The surface covered by the binder lies on small ribosomal subunit protein uS19, where several short strands are bordered by loops and helical turns, and nonpolar side chains mingle with polar and charged ones. The binder is a nanobody of 124 residues with three variable loops, CDR1 to CDR3.

Target sequence: MGRSSKKGPYIDPKLKKKIDELNRTGERRVIRTWARDCTIFPEMVGHTIAVHDGRRHVPIYITEQMVGHKLGEFAPTRTYRGHGKDAERTTRRR

Starting nanobody: QVQLQESGGGLVQAGGSLKLSCTASGLTFGSYLLGWFRQIARKKREFVASINGSSGVKNYLDSVKGRFIISRDDAKNTLYLQMNSLKPEDTAVYYCAAIVLDESGGDLTLREYWGQGTQVTVSS

Predicted complex (target, then binder):
């Protein structure tokens, strides 16, 4: 049931579970995730999350002002090899 | 051995400006996540600003937006924080940080490097 049916942020359950575990134990570990569409929630603040950008995990230090934004905003993926060939003209076609 | 060294702190009147520098040795800035934090007496260390070395994305604490500017000079391997319109509540020890994600051999390790801090004191 969670939130009401109006639009709201997506919270990745696996990532939330990992964050909750680290907050409980006080351990500091790298959190790897592919959940680029996950909304940054307050319990993440102060953690470093490695978000996959299609090639590698990019570290993001989570700040209070990032809450409400998506993780993927800080690890852009649009450039995977489409950029490497100067795809200026071809990007317009798609 | 990696070392980060801050400089540029000092005593300044409210409304004044300071420019902090952080020079790295043993570590070349690049795609690392770089930032400034501050420690106000009897409070937890507080995020101030960051710049992502790969994307160039900058982020600021709301209370310093429009007053502080983070920047970097790769040729000098130096991170900067230009602090304008300083207020007494900006008084703190300011720390430079570099966060490095090492992907060697498929293992993902987090390395954090911190400077020793530089004192900024803003008098009213």
């Amino acid at each position: 049931m969670g939130r009401s049916s109006k639009k709201g942020p997506y919270i990745d359950p696996k990532l939330k579970k990992k964050i909750d575990e680290l907050n409980r134990t006080g351990e500091r570990r790298v959190i790897r995730t592919w959940a680029r569409d996950c909304t940054i929630f307050p319990e993440m603040v102060g953690h470093t999350i490695a978000v996959h950008d299609g090639r590698r995990h990019v570290p993001i230090y989570i700040t209070e002002q990032m809450v409400g934004h998506k993780l993927g905003e800080f690890a852009p993926t649009r450039t995977y090899r489409g950029h490497g060939k100067d795809a200026e003209r071809t990007t317009r076609r798609r | 051995q990696v070392q980060l060294q801050e400089s540029g702190g000092g005593l300044v009147q409210a409304g004044g400006s300071l420019k902090l520098s952080c020079t790295a040795s043993g570590l070349t800035f690049g795609s690392y996540l770089l930032g400034w934090f501050r420690q106000i007496a009897r409070k937890k260390r507080e995020f101030v600003a960051s710049i992502n070395g790969s994307s160039g994305v900058k982020n600021y604490l709301d209370s310093v937006k429009g007053r502080f500017i983070i920047s970097r000079d790769d040729a000098k391997n130096t991170l900067y924080l230009q602090m304008n319109s300083l207020k007494p509540e900006d008084t703190a020890v300011y720390y430079c940080a570099a966060i490095v994600l090492d992907e060697s051999g498929g293992d993902l390790t987090l390395r954090e490097y911190w400077g020793q801090g530089t004192q900024v004191t803003v008098s009213s």

Residues are numbered sequentially along each chain, not by an antibody scheme, and all mutations are in the nanobody. Every structure and every effect on binding described here is computed, not measured. Each variant is built from and compared with the working design, the best obtained up to that point. Initially this is the starting nanobody, for which the prediction finds no reliable placement on the target.

The first variant, E103Q+L110H in CDR3, is predicted to impair binding. It removes a negative charge and swaps a leucine for a more polar ring. Neither version docks convincingly, so contacts cannot explain the decline.

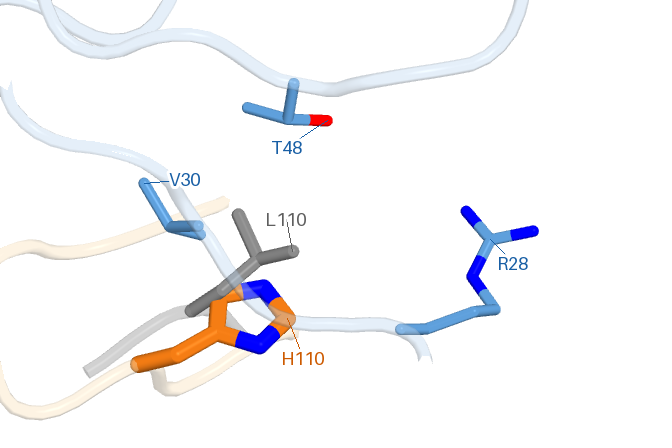
L110H near target Arg28, Val30 and Thr48, with the old side chain gray, the new one orange and target residues blue. These views use one predicted model apiece and draw its polar contacts as dashes; a bond that most other predictions lack is treated as absent in the text.

With G106N, also in CDR3, predicted binding is essentially unchanged. The backbone of the new asparagine forms a hydrogen bond with target Arg32, but this brings no clear advantage, and the glycine stays.

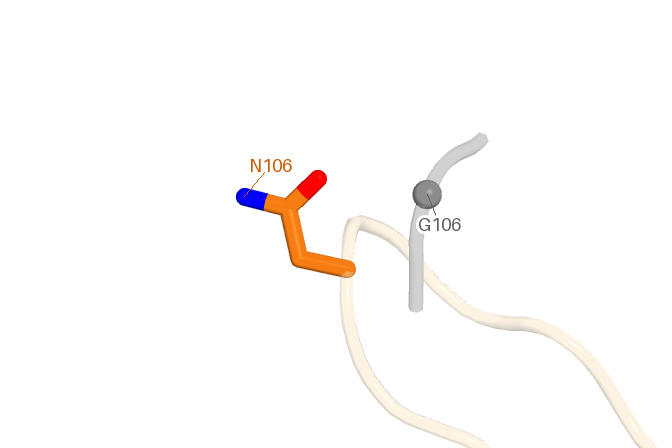
G106N, with the old binder laid onto the new pose and no target residue close enough to draw.

L33S+N52D+L108I, one mutation in each CDR, underperforms in silico. It trades a hydrophobic side chain for a small polar one, adds a charge and reshapes a leucine. The placement remains uncertain, leaving the cause unresolved.

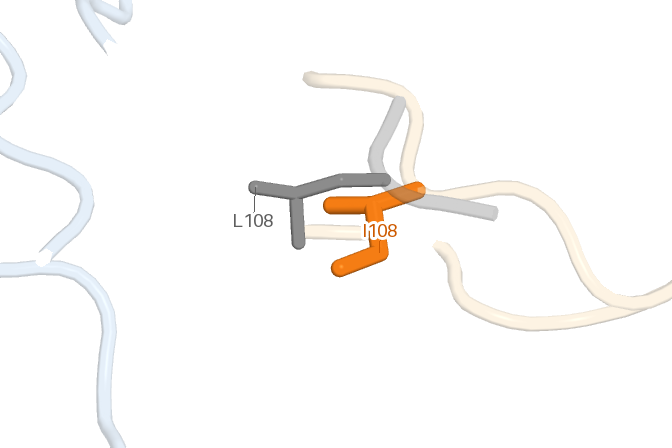
L108I, with the old binder laid onto the new pose and no target residue within drawing range.

L101T+T109L leaves predicted binding about level. A leucine and a threonine in CDR3 exchange places without yielding a defined interface, and the starting sequence remains the working design.

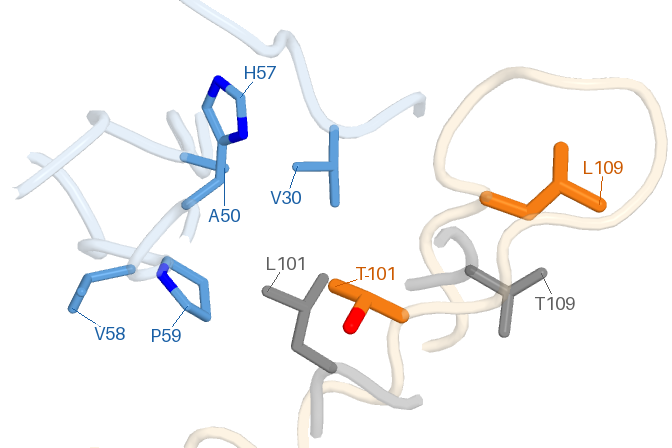
L101T+T109L beside target Val30, Ala50, His57, Val58 and Pro59.

S55N in CDR2 is predicted to improve binding and becomes the working design. The nanobody now has a defined position, with Asn55 grazing target Val58, Phe74, Ala75 and Pro76. The amide reaches farther than the serine hydroxyl and may suit an edge that offers both nonpolar side chains and backbone polar groups, though such light contacts explain the gain only in part.

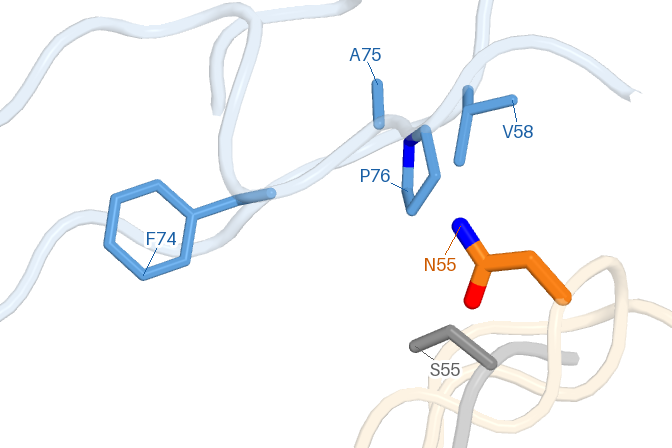
S55N with target Val58, Phe74, Ala75 and Pro76.

L33K+S54V+I99V, spanning all three CDRs, is predicted to diminish binding sharply. In the working design, Leu33 rests against target Pro59, Ile60 and Tyr61, while Ser54 brushes target Arg56 and Val58, and Ile99 brushes target Thr48. The variant no longer docks reliably. Placing a charged lysine against a largely nonpolar patch is a plausible cause, but it is not tested separately.

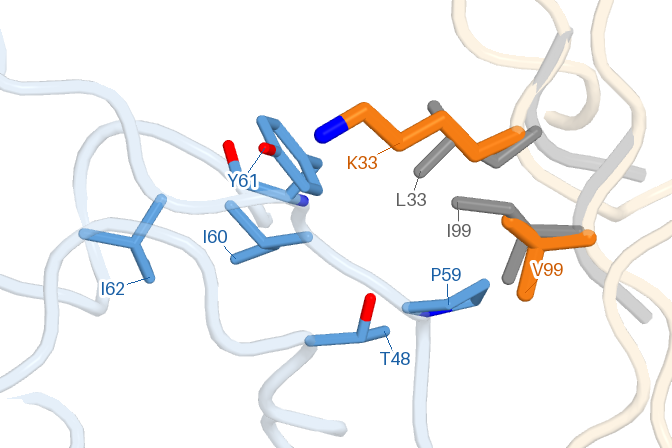
L33K and I99V, laid onto the earlier design's pose, near target Thr48, Pro59, Ile60 and Tyr61.

For N55M+L101I, predicted binding is reduced. In CDR3, Ile101 keeps the leucine's contacts with target Val30 and Pro59. Met55 leans on target Pro76, Arg78 and Tyr80, away from most of the asparagine's neighbours, and the hydrogen bond from binder Asn52 to the backbone of target Pro59 disappears. The longer side chain may pull CDR2 out of position.

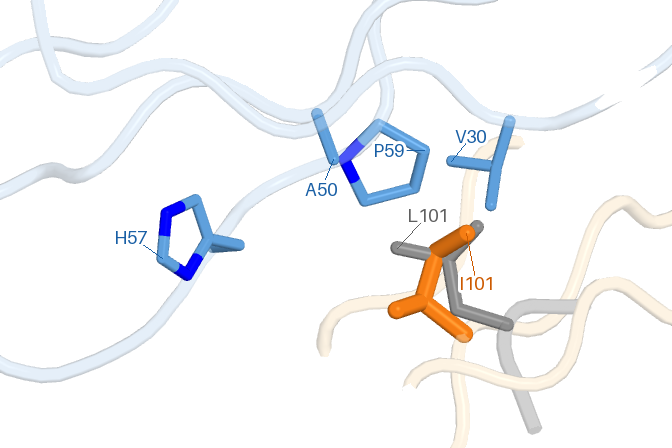
L101I among target Val30, Ala50, His57 and Pro59.

S54N+T109I makes little difference to predicted binding and is not kept. In CDR2, Asn54 sits more firmly against target Val58 than the serine does but no longer brushes target Arg56. In CDR3, Ile109 only skims target Val30, as the threonine does, so its added hydrophobic surface appears to go unused.

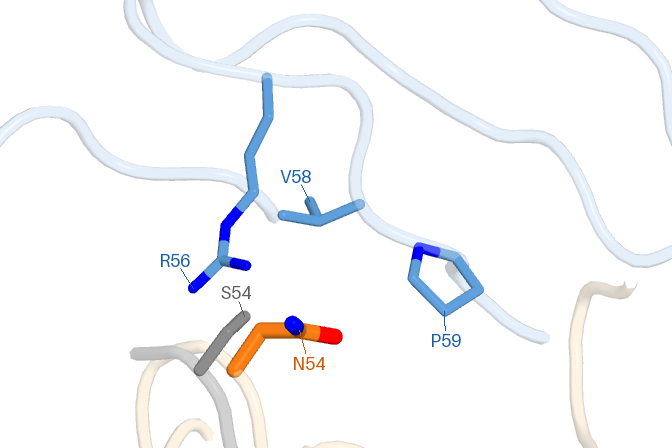
S54N beside target Arg56, Val58 and Pro59.

I99P in CDR3 is predicted to impair binding severely. Ile99 makes only slight contact with target Thr48, yet the defined placement is lost altogether. Proline lacks a backbone NH and restricts the chain, so it probably distorts the base of the loop.

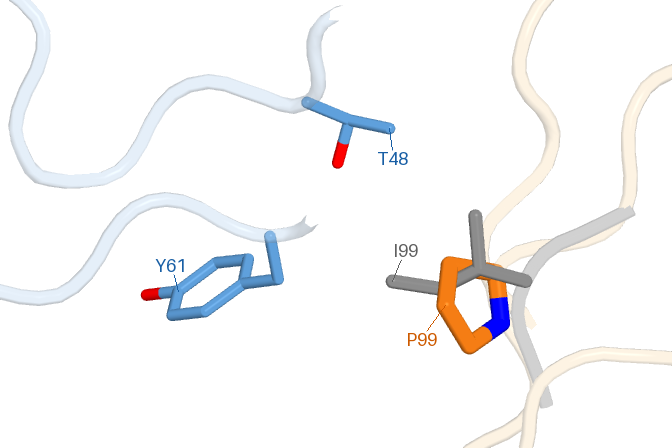
I99P, laid onto the earlier design's pose, with target Thr48 and Tyr61.

The single CDR1 mutation L33F underperforms in silico. The leucine's fit against target Pro59, Ile60 and Tyr61 gives way to an uncertain placement. Phenylalanine is hydrophobic too, which suggests that its rigid ring is too bulky for this spot.

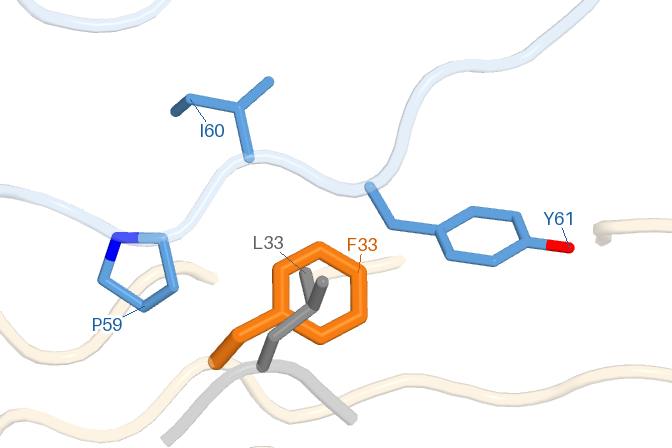
L33F facing target Pro59, Ile60 and Tyr61.

N55G is predicted to diminish binding. Without the side chain that meets target Val58 and the stretch from Phe74 to Pro76, the nanobody has no settled position, just as with the original serine. Very small residues seem unable to hold this edge.

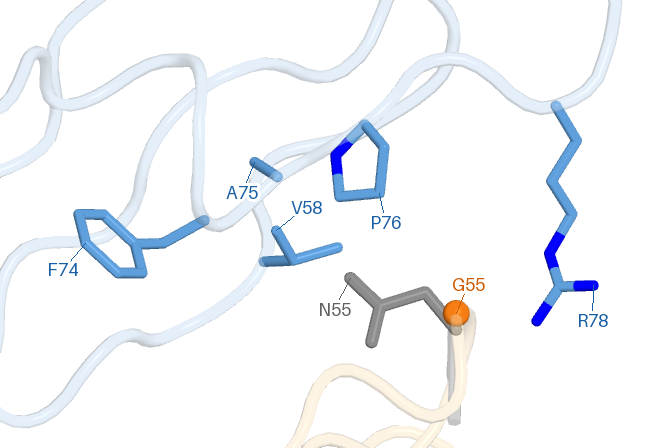
N55G near target Val58, Phe74, Ala75 and Pro76.

Predicted binding is about the same after S31T in CDR1. The serine's faint contact with target Arg56 is lost, and the threonine finds no consistent partner. That contact apparently matters little, and the mutation is not retained.

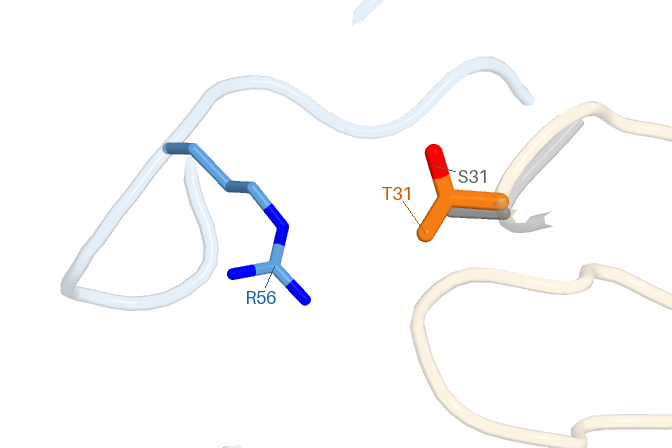
S31T next to target Arg56.

N55I+L108R is predicted to impair binding. Ile55 contacts target Val58 but leaves the Phe74 to Pro76 stretch. In CDR3, Leu108 lies against target Val30 and Arg32, whereas Arg108 keeps only Arg32 and brings two positive charges together. Binder Leu101 also loses target Pro59. Charge repulsion and the missing amide could both contribute.

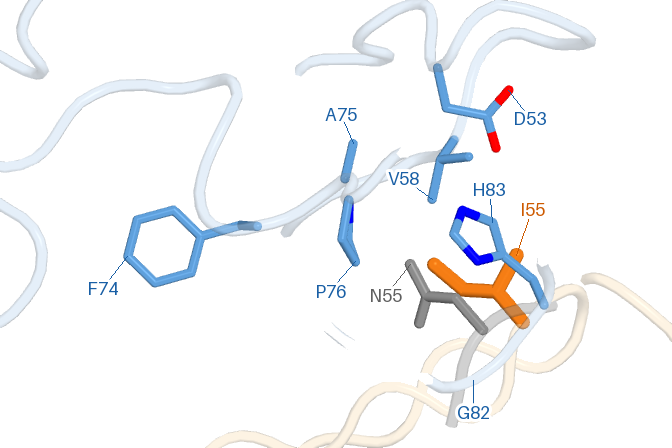
N55I with target Val58, Phe74, Ala75 and Pro76.

With L33F+N52R+T109E, predicted binding is greatly reduced, and no dependable placement remains. Beyond the already unfavorable phenylalanine, a long, charged arginine replaces the CDR2 asparagine that hydrogen bonds to the backbone of target Pro59, and a glutamate replaces the threonine near nonpolar target Val30. The fall exceeds that for L33F alone, implicating one or both new charges.

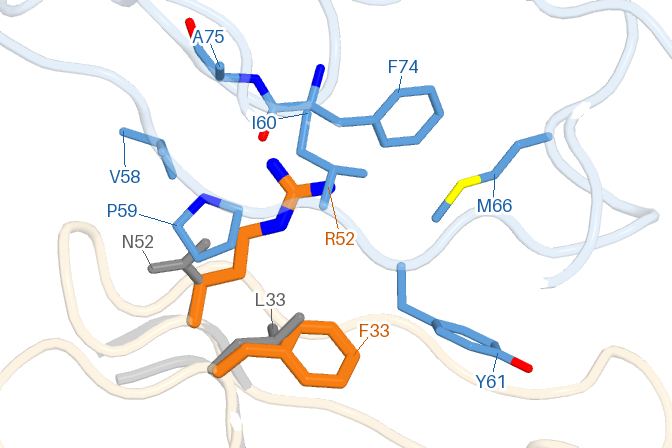
L33F and N52R, laid onto the earlier design's pose, near target Val58, Pro59, Ile60 and Tyr61.

S31Y+L33V+V57I outperforms the working design in silico and replaces it. In CDR1, Tyr31 grazes target Arg56 much as the serine does, and the smaller Val33 keeps only target Pro59. In CDR2, Ile57 adds target Phe74 to the valine's contact with Pro76. Binder Ile99 now reaches target Tyr61, although the backbones of binder Tyr60 and Asp62 lose their hydrogen bonds to target Gln65. Better nonpolar packing may outweigh that loss, but no single mutation can be credited.

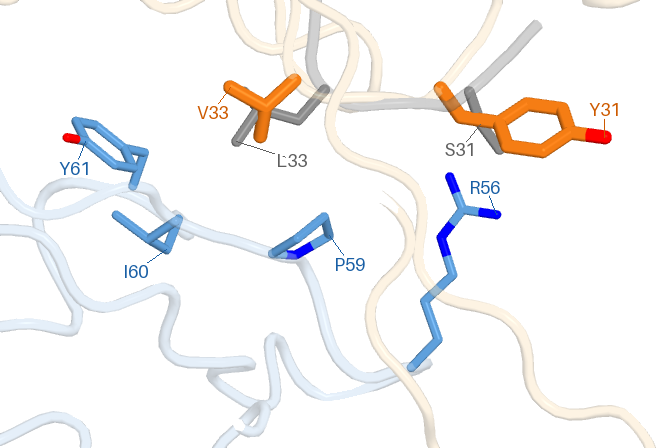
L33V and S31Y with target Arg56, Pro59, Ile60 and Tyr61.

I57V+K58P in CDR2 is predicted to diminish binding markedly. Position 57 loses target Phe74 and Pro76, while position 58 has no lasting target contact as either lysine or proline. Because Val57 reaches target Pro76 in the previous working design, the proline may be disturbing the backbone that presents it.

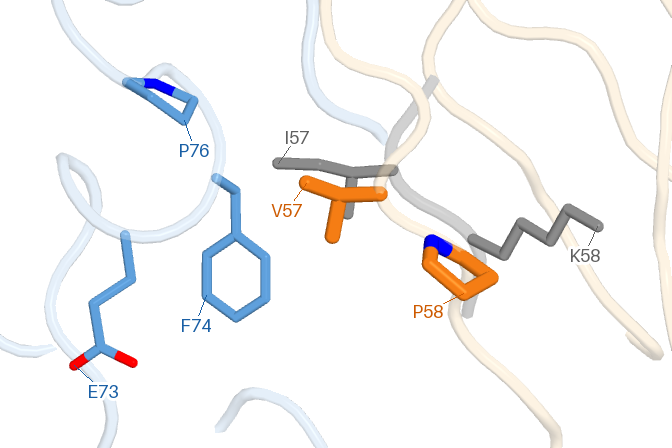
I57V+K58P near target Glu73, Phe74 and Pro76.

G30D+I99L is predicted to boost binding and is carried forward. Position 30 in CDR1 has no persistent target contact before or after, and Leu99 lies against target Tyr61 as the isoleucine does. Leucine's different branching may fit the ring better, but the contacts do not account for the gain.

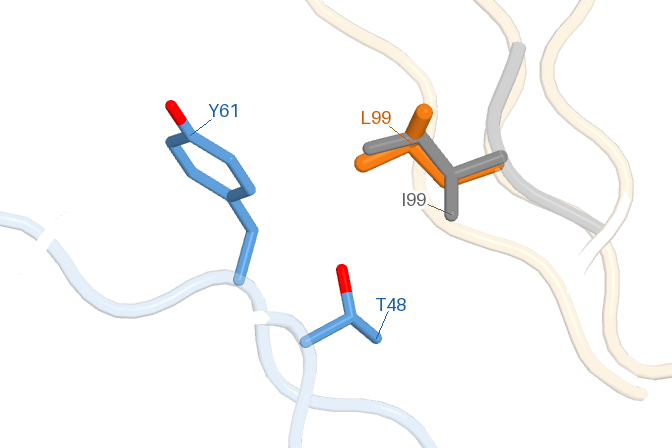
I99L beside target Thr48 and Tyr61.

With F29N+S54V, predicted binding is improved, and both mutations are kept. Neither phenylalanine nor asparagine at position 29 in CDR1 engages the target consistently. Val54 preserves the serine's contact with target Val58, now between two nonpolar side chains, and binder Tyr31 gains target His57 and Val58. Either mutation might help seat the tyrosine. The result also suggests that S54V was not the main liability in L33K+S54V+I99V, although the background differs.

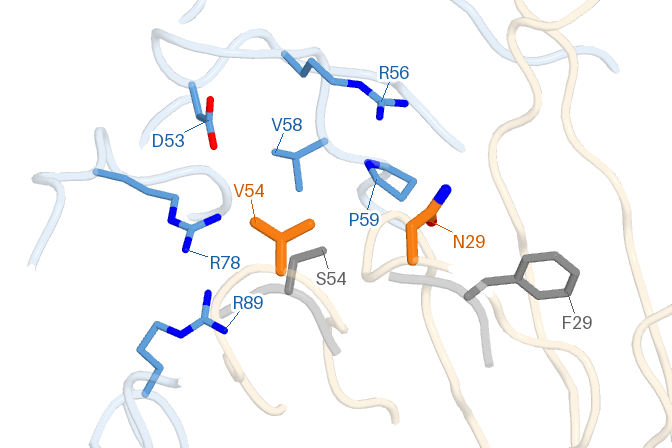
S54V and F29N, with target residues including Arg56, Val58 and Pro59.

This last variant is the best overall, carrying F29N+G30D+S31Y+L33V+S54V+S55N+V57I+I99L. It far outperforms the starting nanobody in silico and has a well-defined predicted interface.

Final nanobody: QVQLQESGGGLVQAGGSLKLSCTASGLTNDYYVLGWFRQIARKKREFVASINGVNGIKNYLDSVKGRFIISRDDAKNTLYLQMNSLKPEDTAVYYCAALVLDESGGDLTLREYWGQGTQVTVSS

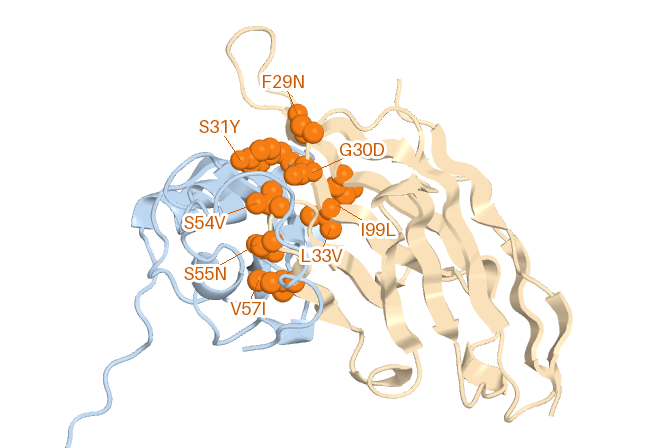
The whole final complex, with the target pale blue, the binder pale orange and side chains that differ from the start as orange spheres.

For this target, the predictions favor nonpolar coverage of the strand around Val58, Pro59 and Tyr61. Binder Tyr31 lies along target Arg56 to Pro59, while compact aliphatic residues at binder positions 33, 54 and 99 meet target Pro59, Val58 and Tyr61, respectively. Framework Phe37 and Phe47, never varied, also cover target Tyr61. In CDR3, leucines 101, 108 and 110 gather around target Val30, and in CDR2, Ile57 covers target Phe74 and Pro76.

A few polar groups complete the modelled interface. Binder Asn52 and Asn55 hydrogen bond to the backbone of target Pro59 and Phe74, respectively, and binder Glu112, also unvaried, forms a salt bridge with target Arg28. Asparagine at position 55 has the clearest support, being the only mutation to improve predicted binding on its own.

The predictions disfavor a bulky ring at binder position 33, proline at 99, and glycine or serine at 55. With less certainty, since these occur only in combinations, they also argue against hydrophobic replacements at 55, proline at 58, charges at 33 or 52, and a positive side chain at 108 beside target Arg32.